# Nanobody mutations against a Panagrolaimus BTB domain-containing protein

Target, a BTB domain-containing protein from Panagrolaimus: MGSGMKEAVENRIYIDDFTFEAVKLVIEYLYERNIRNKINEENAYELLHFADKYDVRGLKHVLQDVLMQKITVPNVCMFANMSITSNAHELRECCICFLLKCVGKSVIADVQALDDEISCEVGRRSLL

Starting nanobody, numbered sequentially: QVQLVESGGGSAQPGGSLRLSCAVSGSNYIPYAAGWFRQAPGKQRELVARISGLDGSKNYADSVKGRFTISRDNGWNTVYLQSNSLKPEDSAVYYCNVKAYDSRGPRKYDYWGQGTQVTVSS

All structures and effects described here are model predictions, plausible but untested by experiment.

## I30M and P106N

The nanobody's Ile30, in CDR1, lay against the target's Tyr45, Met78, Asn81 and Met82, and Pro106, in CDR3, against its Phe18, Glu46 and His49. The predicted effect was strongly negative. The model found no reliable placement, perhaps because Asn106 removed proline's rigidity and nonpolar surface.

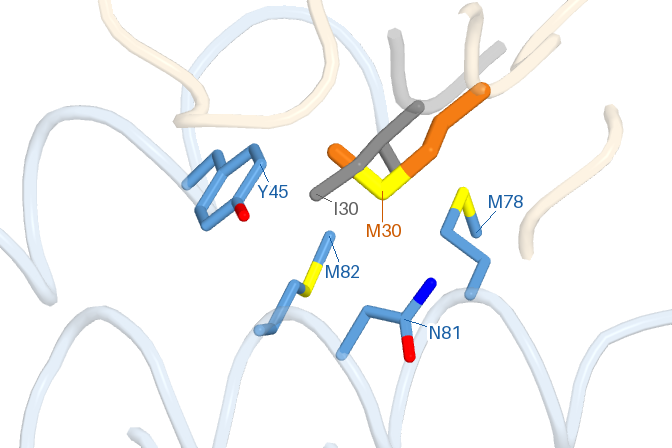
I30M (old side chain gray, new orange) with target Tyr45, Met78, Asn81 and Met82 (blue). Only one of the repeated predictions is pictured each time, with dashes for its possible hydrogen bonds; some don't hold up in repeat predictions, and the text doesn't count them.

## P31I and L54F

Pro31 grazed the target's Met78, while Leu54, in CDR2, met its Asn40, Glu41, Lys70 and Phe79. The modelled interaction got stronger, and this variant became the working design. Ile31 stayed marginal, but Phe54 traded Lys70 for the target's Ala44, Leu67, Met78 and Met82. The ring probably filled this hydrophobic pocket better, although the mutations were not separated.

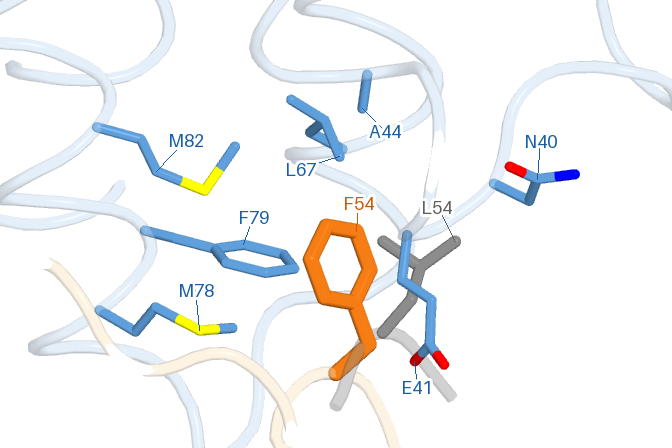
L54F with target Glu41, Ala44, Leu67, Met78, Phe79 and Met82.

## N28G and I30L

Asn28 had no stable contact, and Ile30 now rested on the target's Tyr45 and Asn81. The pair was predicted to impair binding. Leu30 kept only Asn81, and the nanobody's Tyr101 lost target Met82. Thinner packing or a looser loop at Gly28 could have been responsible.

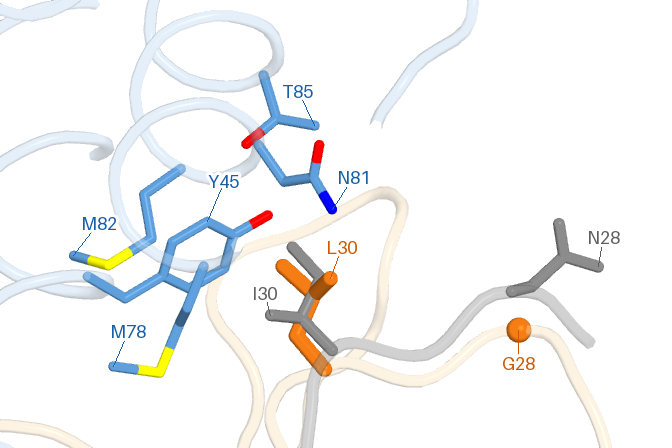
I30L and N28G with target Tyr45, Met78, Asn81 and Met82.

## K99Y and K108S

In CDR3, Lys99 brushed the target's Glu42, and Lys108 held it through a salt bridge and a hydrogen bond to its backbone. The result was a large predicted loss. No dependable complex emerged, plausibly because both mutations stripped positive charge from beside an acidic loop.

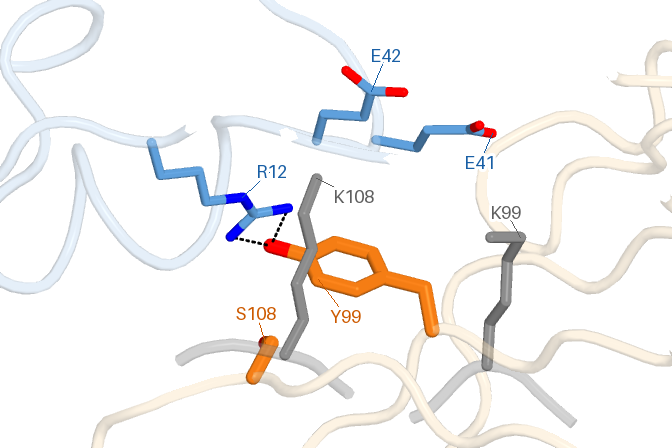
K108S and K99Y with target Arg12, Glu41 and Glu42.

## Y101M and R107K

Tyr101 hydrogen-bonded to the backbone of target Glu41 and leaned on Tyr45 and Met82; Arg107 skimmed the target's Asp16 and Asp17. This variant was far inferior by the score. Met101 retained only Tyr45, and the nanobody's Tyr32 lost its hydrogen bond to target Glu42. Since Lys107 conserved a peripheral charge, the missing tyrosine was the likelier cause.

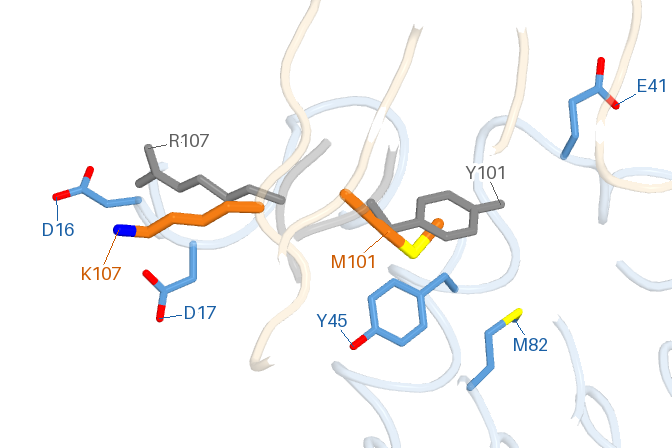
Y101M and R107K with target Asp17, Glu41, Tyr45 and Met82.

## F54Y and S103L

Phe54 occupied the pocket around the target's Leu67 and Phe79, and Ser103 lightly met its Tyr45 and Thr85. The modelled interaction got weaker. Leu103 gained a backbone hydrogen bond to Tyr45 as the nanobody's Gly105 lost one. Tyr54 gave up target Ala44, Met78 and Met82, suggesting that its hydroxyl suited the nonpolar pocket poorly.

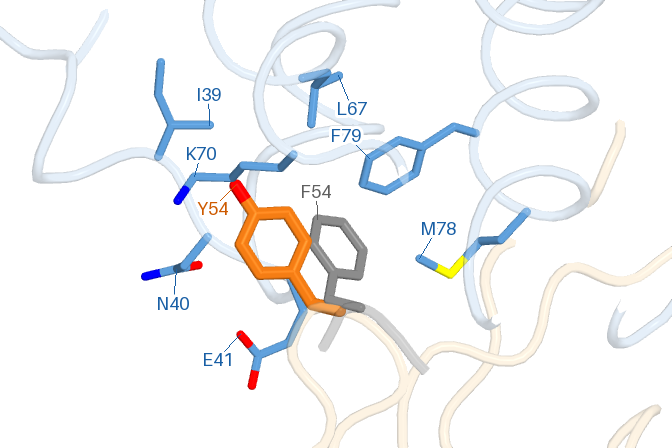
F54Y with target Glu41, Leu67, Lys70, Met78 and Phe79.

## S52D and Y101H

Ser52 hydrogen-bonded to the target's Glu41, and Tyr101 bridged that residue's backbone, Tyr45 and Met82. The mutations were predicted to impair binding severely. The nanobody shifted, Asp52 sat close to the like-charged Glu41, and His101 kept only Tyr45. Repulsion and the shorter ring probably both contributed.

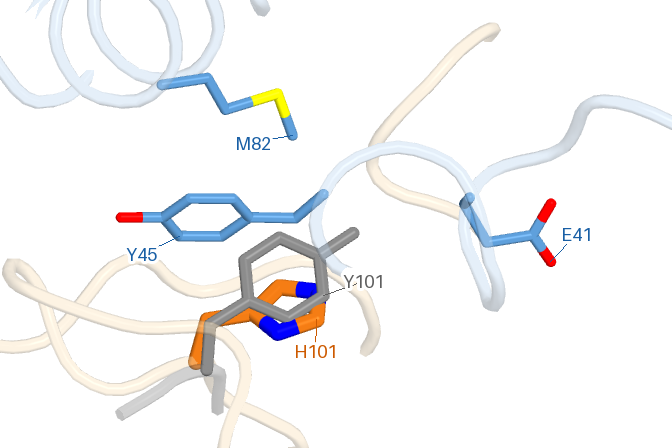
Y101H with target Glu41, Tyr45 and Met82.

## F54G and D102G

Phe54 filled its pocket, and the backbone of Asp102 hydrogen-bonded to the target's Tyr45. The predicted effect was sharply negative. The model could not settle on a complex; glycines would be expected to empty the pocket and loosen CDR3.

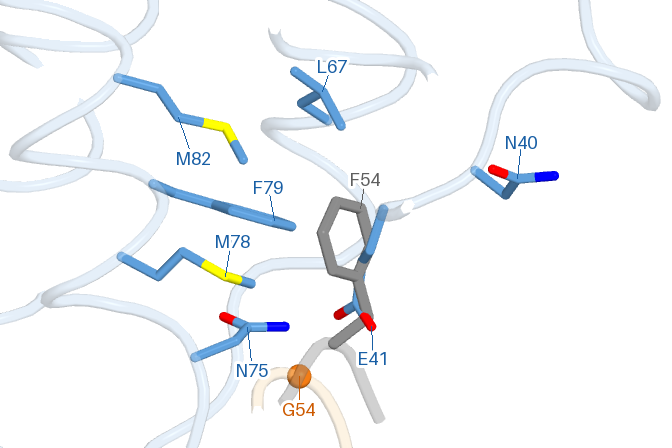
F54G with target Leu67, Met78, Phe79 and Met82.

## G53A and F54A

Gly53 lay at the edge of the target's Asn75 and Met78, next to the pocket-bound Phe54. A large predicted loss followed. The binding geometry again became uncertain, consistent with position 54 needing bulk, though Ala53 may have contributed.

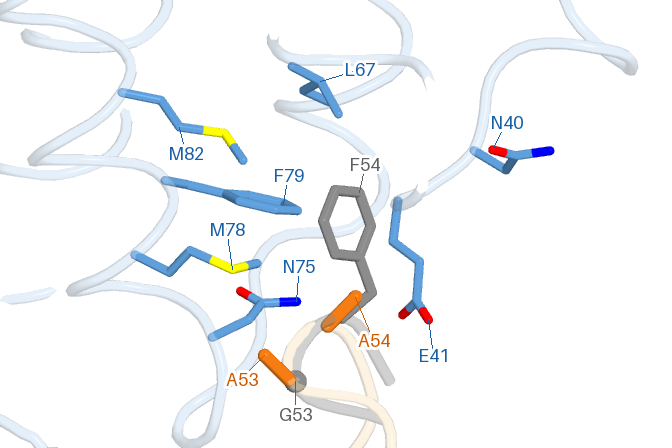
F54A and G53A with target Leu67, Asn75, Met78 and Phe79.

## I30L and G53S

Ile30 touched the target's Tyr45 and Asn81, while Gly53 only skirted its Asn75 and Met78. The pair was predicted to improve binding and entered the working design. The nanobody repositioned, bringing Leu30 against target Cys77, Met78, Asn81 and Ala113. Ser53 met target Pro74 and made a backbone hydrogen bond to Asn75, and Ile31 made one to target Asp110, although Phe54 lost some pocket contact. Because I30L had fared worse alongside N28G, leucine's value probably depended on this new seating.

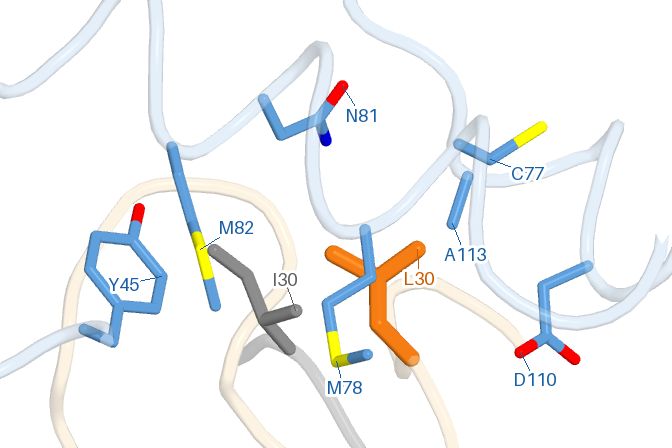
I30L with target Cys77, Met78, Asn81 and Ala113.

## S27G and A34M

Neither Ser27 nor Ala34, both in CDR1, had a lasting target contact. The variant was superior by the score and became the working design. Gly27 just reached target Gln112, and Met34 stayed out of the interface. The contacts did not explain the gain; an effect on loop shape was possible.

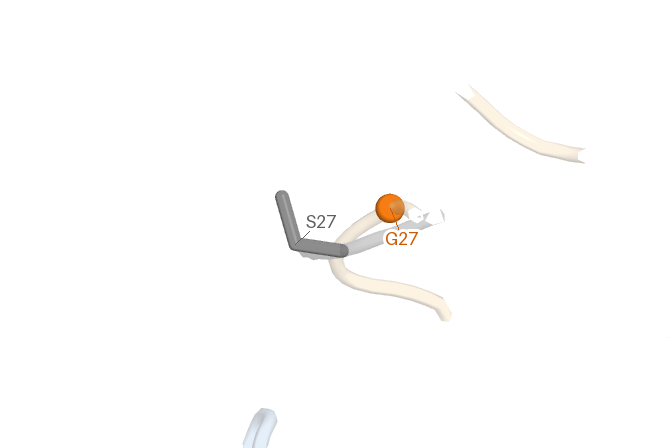
S27G, with no target residue near enough to draw.

## G27S and Y29F

Gly27 grazed the target's Gln112, and Tyr29 its Asp110, Gln112 and Ala113. Predicted binding was essentially unchanged, so the working design stood. Ser27 lost touch and Phe29 remained peripheral. This hinted that Met34 had mattered more than Gly27 in the preceding gain.

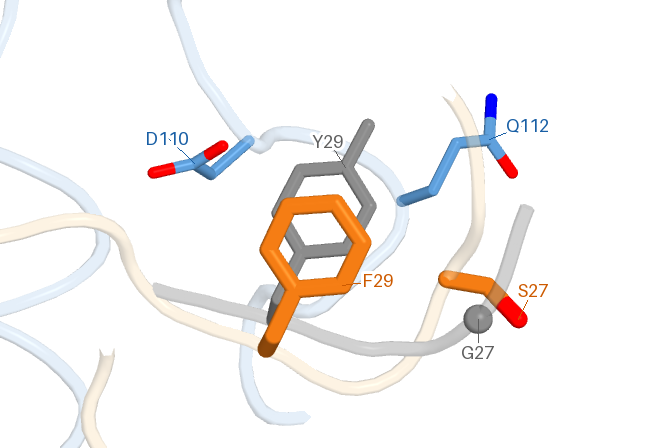
Y29F and G27S with target Asp110 and Gln112.

## I31Q and Y101L

The backbone of Ile31 bonded to target Asp110; Tyr101 bonded to the target's Glu41 backbone and contacted its Tyr45, Met78 and Met82. The predicted effect was negative. Gln31 added a hydrogen bond to Asp110, but Leu101 lost Glu41 and Met82, and the nanobody's Tyr32 released target Glu42. Those losses apparently outweighed the new bond.

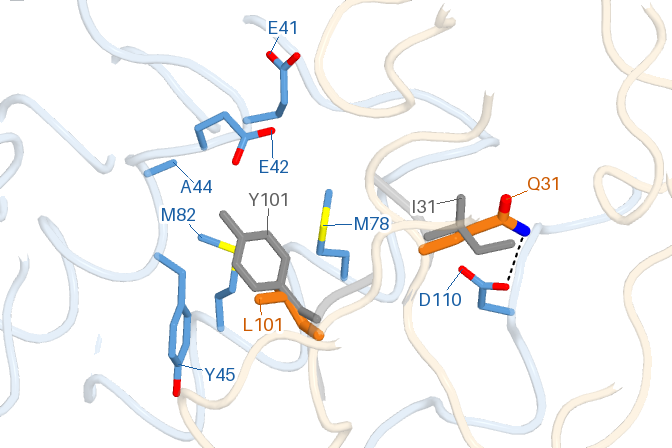
Y101L and I31Q with target Glu41, Tyr45, Met78, Met82 and Asp110.

## N28G and L30I

Asn28 brushed the target's Gln112 and Ala113, and Leu30 nestled among its Cys77, Met78, Asn81 and Ala113. The modelled interaction weakened. Ile30 lost Asn81, and the nanobody's Asp55 came close to the like-charged target Glu41. Isoleucine's branching may have fitted less well, but Gly28 could have shared the blame.

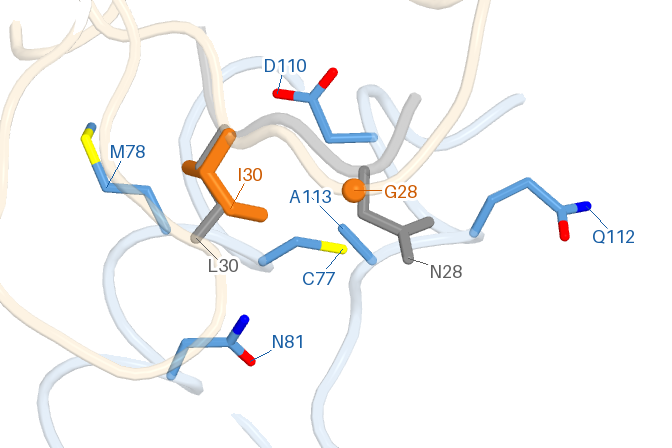
L30I and N28G with target Cys77, Met78, Asn81, Gln112 and Ala113.

## Y29F and L30I

Tyr29 sat at the rim near target Gln112, beside Leu30 on the target's Cys77–Asn81 patch. This variant was inferior by the score. Ile30 exchanged Asn81 for target Asp110, and the nanobody's Asp55 again approached target Glu41. As Y29F had been tolerated alongside G27S, L30I was the likelier cause.

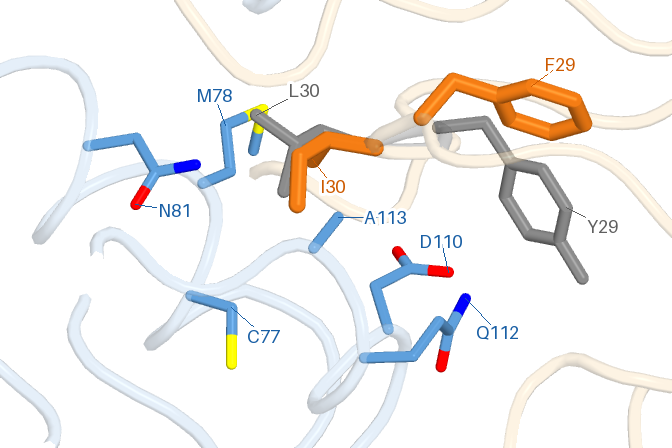
L30I and Y29F with target Cys77, Met78, Asn81, Asp110 and Ala113.

## L30I and M34A

Leu30 covered the same patch, while Met34 made no consistent target contact. The outcome was a predicted loss. Ile30 again left target Asn81, the Asp55 repulsion recurred, and the nanobody's Ser53 lost its bond to target Asn75. The pattern supported leucine in this seating, without isolating Met34's role.

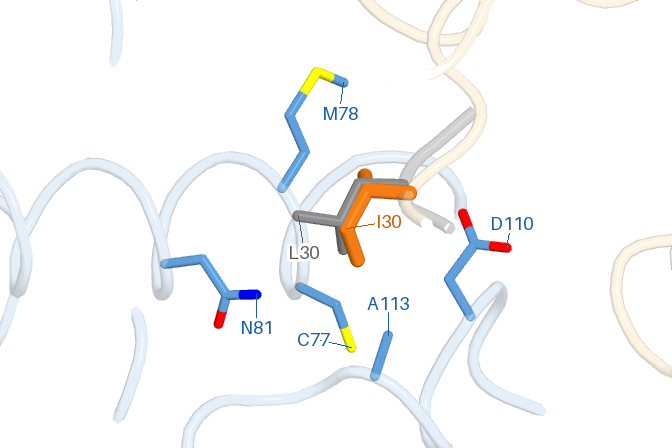
L30I with target Cys77, Met78, Asn81, Asp110 and Ala113.

## Y101N and G105L

Tyr101 spanned the target's Glu41, Tyr45, Met78 and Met82, and the backbone of Gly105 bonded to Tyr45. These mutations were predicted to impair binding. Neither replacement held a contact, and the nanobody's Tyr32 came away from target Glu41 and Glu42. Asparagine was probably too short, and leucine may have distorted the loop.

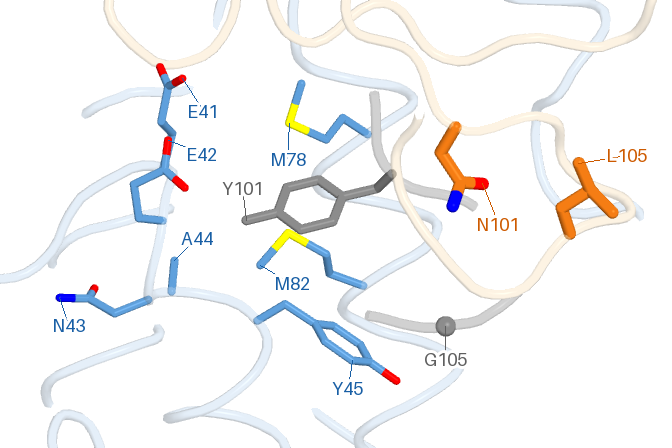
Y101N and G105L with target Glu41, Glu42, Tyr45, Met78 and Met82.

## Y32N and Y101K

Tyr32 lay against the target's Glu41, Glu42 and Met78, hydrogen-bonding to Glu42, while Tyr101 reached from its Glu41 to Met82. The modelled interaction got weaker. Both replacements made only glancing contact, and the nanobody's Arg50 lost its salt bridge to Glu42. Added positive charge apparently could not replace the rings.

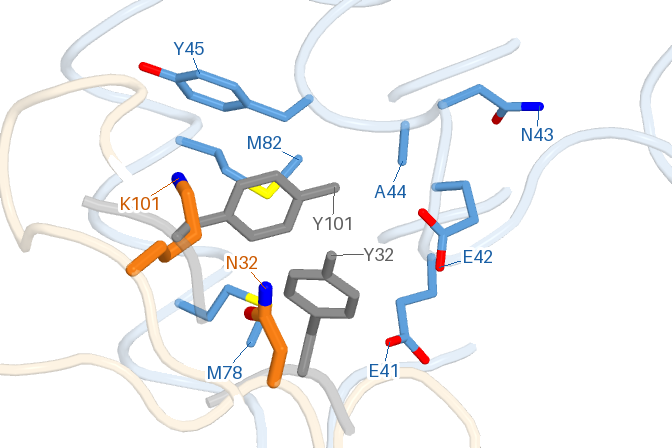
Y101K and Y32N with target Glu41, Glu42, Tyr45, Met78 and Met82.

## The final design

The best design carried S27G, I30L, P31I, A34M, G53S and L54F. It was far superior to the start by the score, with a confidently predicted interface.

Final nanobody: QVQLVESGGGSAQPGGSLRLSCAVSGGNYLIYAMGWFRQAPGKQRELVARISSFDGSKNYADSVKGRFTISRDNGWNTVYLQSNSLKPEDSAVYYCNVKAYDSRGPRKYDYWGQGTQVTVSS

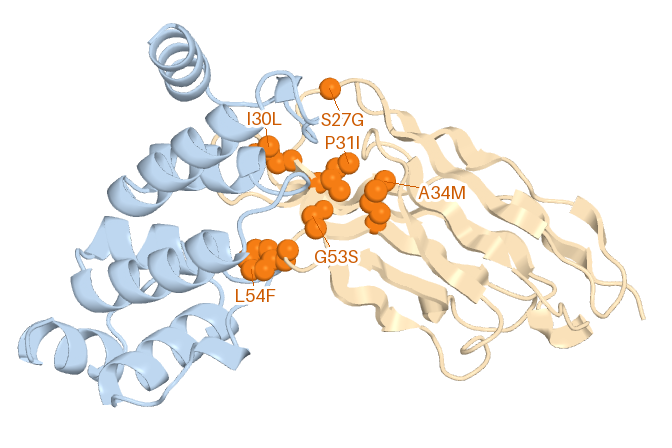
The final complex, with the target pale blue, the nanobody pale orange and side chains differing from the start as orange spheres.

## What the target wants

The predictions favored Phe54 in the pocket around the target's Ala44, Leu67, Met78 and Phe79, and Leu30, in the final seating, against its Cys77, Met78, Asn81 and Ala113. They also favored Tyr101, whose ring covered target Tyr45, Met78 and Met82 while its hydroxyl could reach the Glu41 backbone; every variant replacing it fared worse.

The target's acidic Glu41 and Glu42 were met by the nanobody's Tyr32, Arg50 and Lys108, suggesting a preference for hydrogen-bond donors and positive charge there. Ser53, Gly105 and Pro106 fitted along target Asn75, Tyr45 and His49, and framework Trp76, never varied, covered the target's Val73, Pro74, Val107 and Ala109.

The predictions disfavored small or hydroxyl-bearing residues at nanobody position 54, acidic groups near target Glu41, and removing the CDR3 lysines. Because mutations came in pairs, these single-position preferences remained inferences.